# Side-chain changes in a minibinder for Legionella YdaF

The target was the putative ribosomal N-acetyltransferase YdaF from Legionella, possibly one domain of it, and the binder was a helical protein of 90 residues.

Target sequence: MHETSVKPVLKTERLLIRTPQLGDEIPINQAVNRSLKELQRWMPWASDPSLKTTTAFVKSSMRQWNSKQPTLFPMVVIHKQDKLIIGASGYNEKSDPQVPFYEIGYWLDTQYTGFGLGTELTVALTRYAFEVLSAIRVQICVQADNFKSIRVAEKCGFALEARLHHHRLDCKTGKPADDLIYACFDTSKLPLTQVTW

Starting binder: MNPDTGFIKRASERIVKKGGVVAFREAQDMKVILKRIIARLRASGSDDRELLRAAEEFLRFLERVDLADLSDEDLREFARISRKYIRAAS

The predicted pose of the binder on its target:
């Protein structure tokens, strides 16, 4: 049994959100390296910012979208006016399409943070999950002192559902840190953002 | 349990459930975290030799495998290594 081969393309006022493709390697890698300090604060994978590793990410992501039953949904985030890849997103490995529920993960180029783009992106992915993927739950997991990510979840109307004590080691300090689970169960509290697909 | 040990255990459980499939960025995170686990266990003179061996085997696999081109044998091996780690971390 195959899922449809149609790959999502989400459009908002300022963003295009689509699956990774050949040729994205260099633009993604440039965005990673422009944002390296902020990425390394939160993301262990950013310890290797090489083009070789970014190229492998693109190829792996394309293979995962082409699988018979995709369980991973990596996407790239493009700023429409600047025609520039400014981040990555999607529904990550903690999602369970059998339920169905999806967990959103993302990062944005630090030069593009602070303009409401994280909120715009999160609304798009949340609406798509509920309206197209028939989700009954969408969630966001954030480290408890990642205040920018917390604010995005709150602006999208997600409710704090749980605090997971000592759930990870902090990338900067090496000490245990808490995670917060924010959850959303329908689109009623989402900001009004135009999203097409 | 140490949060790094727990992270790899939860990732391993997902890998087993999915028949060896792993997100590329999750695998990258796992490599970094496994290196930390191994360094910690070696530095402490750890009595937990089963966990150390499982972590070392896991890291060697992740470093040599091509995640963009996993064969069916690779998927089975990944699941086997993941189950071994889960047992060692339990």

The binder's first helix lay against target residues H167 to L169 and a charged loop bearing E93, K94 and D96. Its second helix met a largely nonpolar surface formed by the target's P44, W45, T53, A56 and F57, and a later binder loop reached K59, S60 and R63.

All structures and binding outcomes described here were predicted by computation, not measured. Each variant was made from the best design so far, called the reference, and compared with it.

## R to Y at position 25

Changing R to Y at position 25 gave a variant that scored above the starting design. On the second helix, the arginine had rested against target W45 and F57, and the tyrosine kept both partners. A ring probably suited these aromatic neighbours better than a flexible, charged chain. Elsewhere, binder P3 gained contact with target H166 and binder A23 with target E93, while binder K17 lost its salt bridge to D96. This variant became the reference.

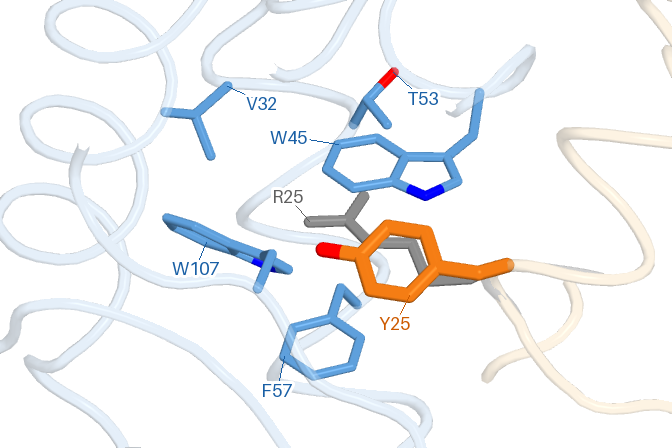
R to Y at position 25, with the old side chain in gray, the new one in orange, and target residues including W45, T53 and F57 in blue. The close-ups each come from a single predicted structure, whose polar contacts are dashed; the discussion ignores those that don't recur across predictions.

## Y to L at position 25 and A to F at position 68

Combining Y to L at position 25 with A to F at position 68 had a large negative predicted effect. The leucine removed the ring beside target W45 and F57, and the phenylalanine added bulk where a loop alanine had fitted against target K59 and S60. The binder could no longer be placed reliably, and either change might have been responsible.

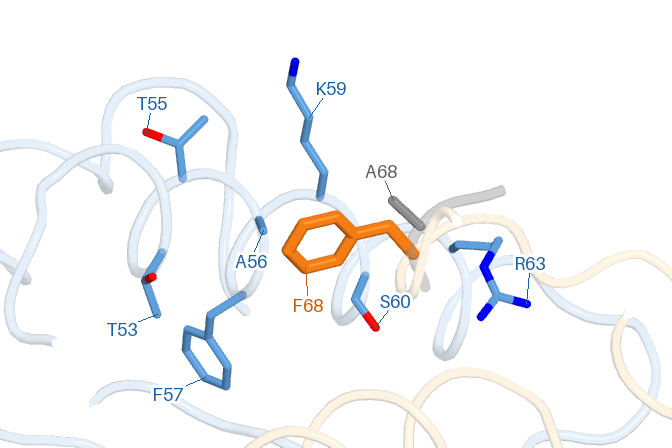
A to F at position 68, laid onto the reference pose near target K59, S60 and R63.

## F to Y at position 24

With F to Y at position 24, the design ranked far worse than the reference. Both rings, at the start of the second helix, touched target T53, A56, F57 and S60, so the contacts did not explain the drop. The added hydroxyl may have been costly to accommodate in a snug, mostly nonpolar space.

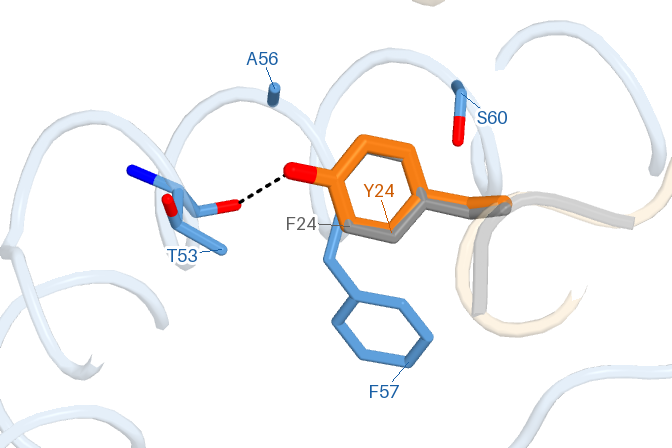
F to Y at position 24, beside target T53, A56, F57 and S60.

## A to R at position 23

The variant carrying A to R at position 23 scored far below the reference. The alanine, in the loop before the second helix, had been tucked against target L72 and E93. Arginine might in principle pair with that glutamate, but no dependable binding arrangement emerged, suggesting too little room for a long side chain.

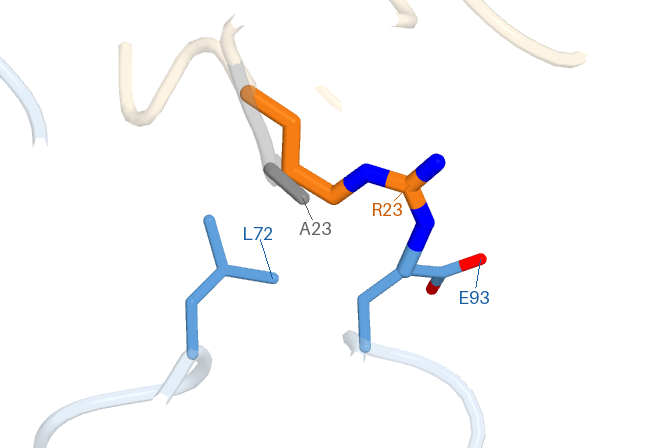
A to R at position 23, with target L72 and E93.

## R to L at position 10 and K to H at position 18

The predicted effect of R to L at position 10 together with K to H at position 18 was negative. On the first helix, R10 had hydrogen bonded to the backbone and side chain of target H167, which the leucine only grazed. Binder K18 had formed a salt bridge with target D96, whereas the histidine found no lasting partner. Losing these polar links probably mattered, although their shares could not be separated.

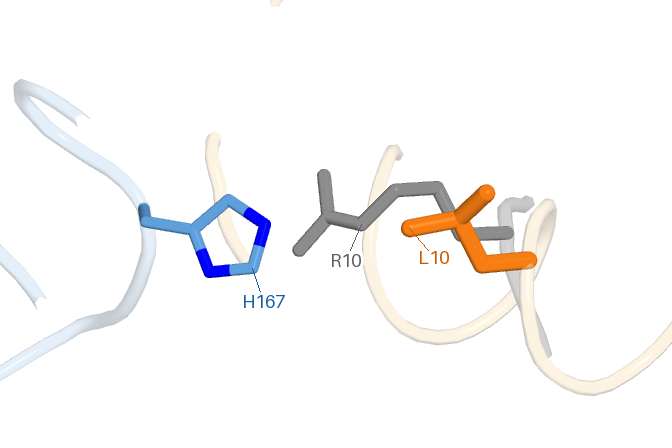
R to L at position 10, next to target H167.

## R to M at position 10 and A to E at position 68

A variant with R to M at position 10 and A to E at position 68 ranked far worse. Methionine, like leucine, could not replace the hydrogen bonds to target H167. The glutamate still touched target S60 but lost the alanine's contact with K59 and its backbone hydrogen bond to R63, forming a salt bridge with neither. Both sites may have contributed.

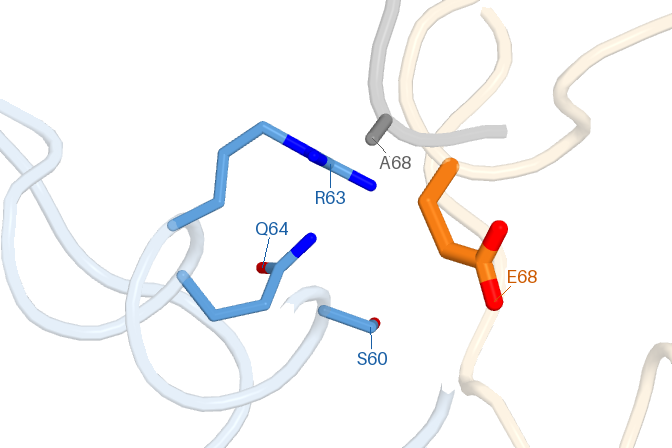
A to E at position 68 near target S60, R63 and Q64, with the old binder laid onto the new pose.

## D to L at position 4

Changing D to L at position 4 put the score below that of the reference. Either residue, early in the first helix, lay against target L169, a seemingly natural partner for leucine. However, the neighbouring binder P3 lost its contacts with target R168 and L169, so the change may have disturbed the seating of this helix end.

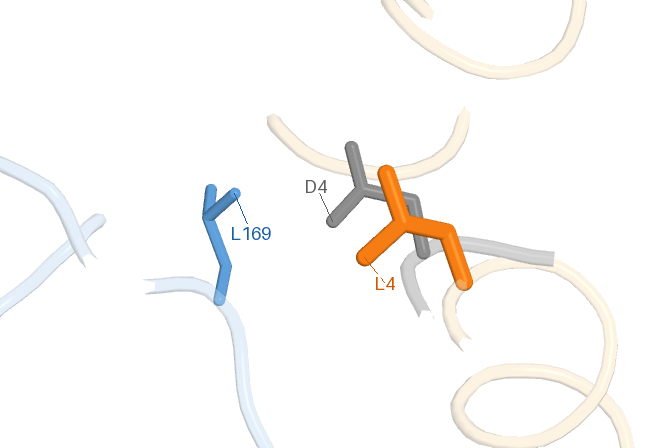
D to L at position 4, against target L169.

## F to L at position 24

For F to L at position 24, the predicted effect was strongly negative. The phenylalanine had spanned target T53, A56, F57 and S60, and with leucine the binder's placement became uncertain. Hydrophobic character alone was apparently insufficient. Taken with the tyrosine result, this suggested a need for a flat ring without a polar tip.

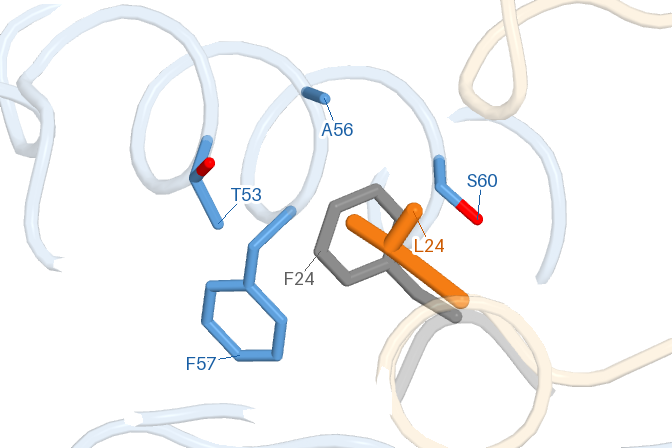
F to L at position 24, among target T53, A56, F57 and S60.

## V to Q at position 32

The design ranked far worse after a change of V to Q at position 32. On the second helix, the valine had sat against target P44. Glutamine kept that contact and also reached target S47, but touching more of the target did not help. A compact nonpolar group was probably a better match for the proline ring than a flexible amide.

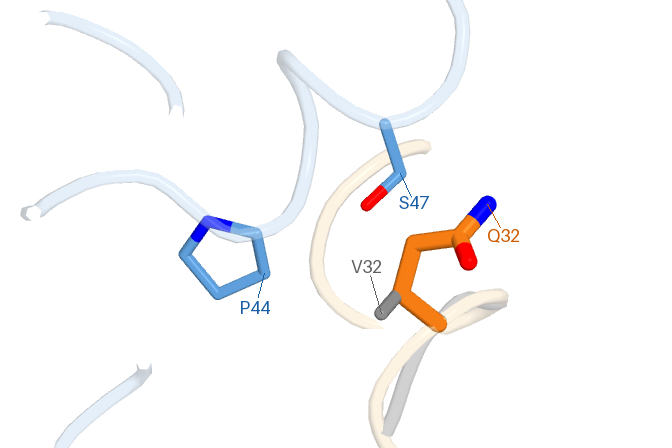
V to Q at position 32, with target P44 and S47.

## E to Y at position 26

With E to Y at position 26, the variant scored far below the reference. This second-helix glutamate had lain against target E93, an apparently unfavourable meeting of like charges. Yet the neutral tyrosine left the binder without a well-defined position. The ring may have been too bulky, though the contacts did not establish a cause.

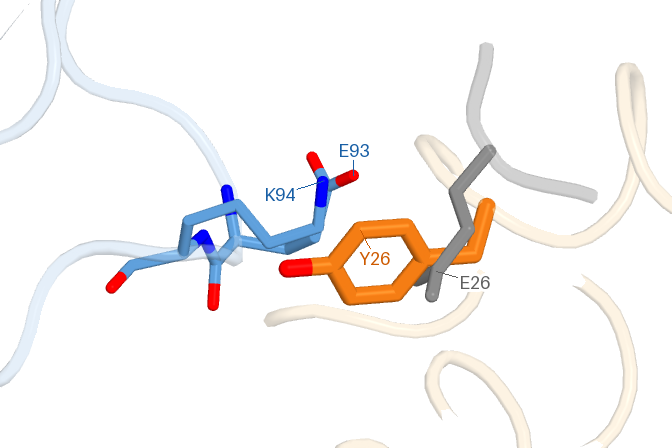
E to Y at position 26, laid onto the reference pose beside target E93 and K94.

## A to V at position 23 and D to N at position 69

Pairing A to V at position 23 with D to N at position 69 had a large negative predicted effect. Binder A23 had fitted against target L72 and E93, while D69, in the later loop, had only brushed target R63. The variant gave no trustworthy complex. Crowding at position 23 would agree with the arginine result, but the asparagine could not be ruled out.

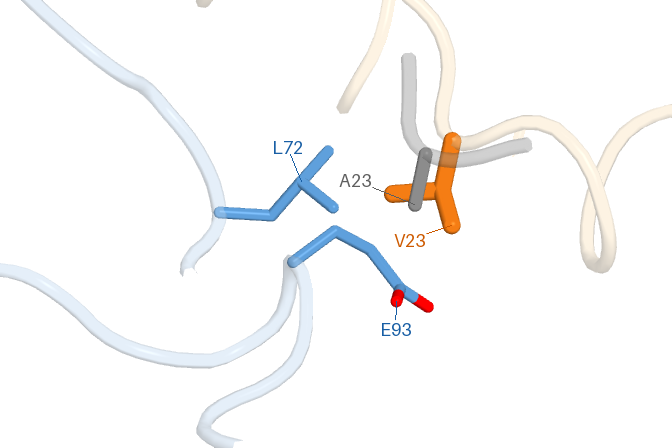
A to V at position 23, next to target L72 and E93.

## D to V at position 69

The variant with D to V at position 69 ranked about level with the reference. Valine lay against target R63 more fully than the aspartate had, perhaps trading a weak charge attraction for some packing. The change was not kept, and the reference still differed from the start only by Y25.

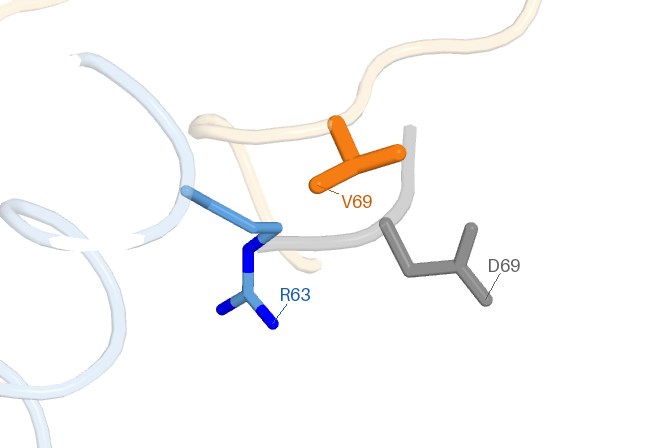
D to V at position 69 beside target R63, with the old binder laid onto the new pose.

## Y to W at position 25 and A to V at position 54

Together, Y to W at position 25 and A to V at position 54 had a positive predicted effect. Tryptophan retained the tyrosine's contacts with target W45 and F57 and extended to T53, and the salt bridge from binder K17 to target D96 returned. Position 54, on the binder's third helix, had no persistent target contact before or after. The broader ring was thus the likelier cause, but no variant isolated it. Both changes passed into the new reference.

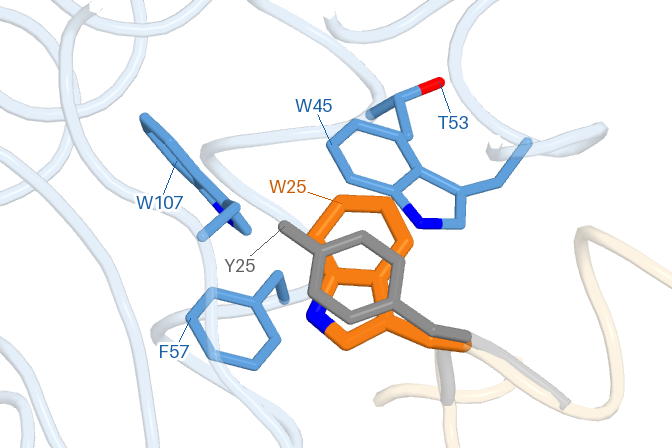
Y to W at position 25, with target W45, T53, F57 and W107.

## F to Y at position 24, alongside W25

Made in the new reference, F to Y at position 24 again ranked far worse. The tyrosine preserved the contacts with target T53, A56 and F57 and even added a hydrogen bond to the backbone of T53. A hydroxyl gives up bonds to water when it enters an interface, and the new bond may not have repaid that cost.

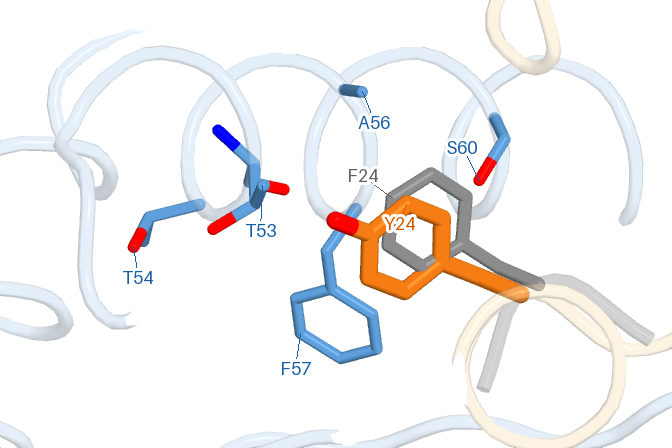
F to Y at position 24, near target T53, A56 and F57.

## W to F at position 25 and L to K at position 75

The combination of W to F at position 25 and L to K at position 75 scored far below the reference. No reliable placement was found. Phenylalanine offered less surface to target W45, T53 and F57 and lacked the polar group of tyrosine or tryptophan. Binder L75, on the fourth helix, had no regular target partner, but a charge there might have disturbed the binder's own fold. The two explanations could not be told apart.

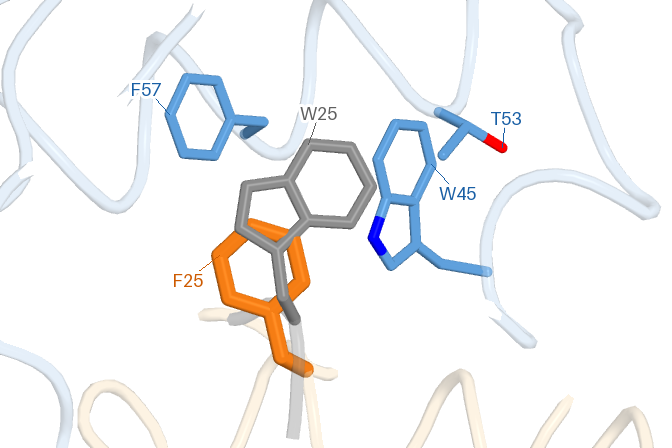
W to F at position 25, beside target W45, T53 and F57.

## E to Y at position 26, alongside W25

The predicted effect of E to Y at position 26 was strongly negative in this reference too. The glutamate had still rested against target E93, and the tyrosine again left the binding geometry unresolved. The repeat suggested a poor fit for tyrosine here with either ring at position 25.

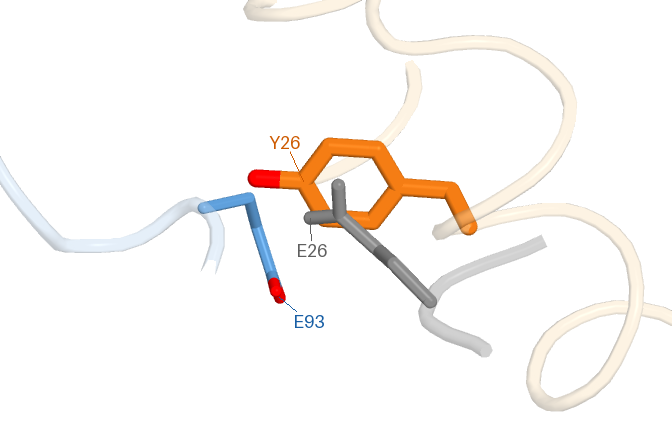
E to Y at position 26, with target E93.

## The resulting design

The best design carried R to W at position 25, reached by way of tyrosine, and A to V at position 54. It ranked far better than the start, and its interface was predicted with confidence.

Final binder: MNPDTGFIKRASERIVKKGGVVAFWEAQDMKVILKRIIARLRASGSDDRELLRVAEEFLRFLERVDLADLSDEDLREFARISRKYIRAAS

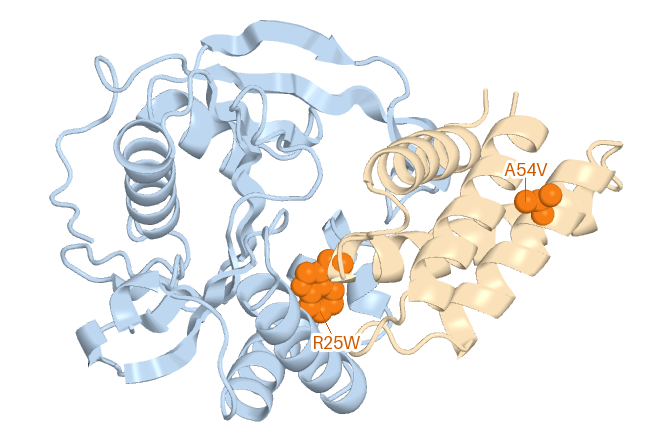
The whole final complex, with the target in pale blue, the binder in pale orange and the side chains that differ from the start as orange spheres.

## What this target wants from a binder

The predictions favored an aromatic pair on the second helix: phenylalanine at position 24 against target T53, A56 and F57, and tyrosine or, in the best design, tryptophan at position 25 against target W45 and F57. Around this pair they favored a small alanine at 23, glutamate at 26 and a compact valine at 32. Binder D29, never varied, hydrogen bonded to the backbone of target W45.

Toward the edges, the preferred design kept P3 and D4 against target L169. It also kept R10 bonded to target H167, K18 at the target's charged loop and A68 beside target K59, although the evidence for these three came only from paired changes. Position 69 tolerated valine.

The changes to avoid were tyrosine or leucine at 24, arginine at 23, tyrosine at 26, glutamine at 32 and leucine at 4. An extra contact, a new hydrogen bond or the removal of a like charge did not by itself ensure better predicted binding; the size and polarity of the side chain appeared to matter more.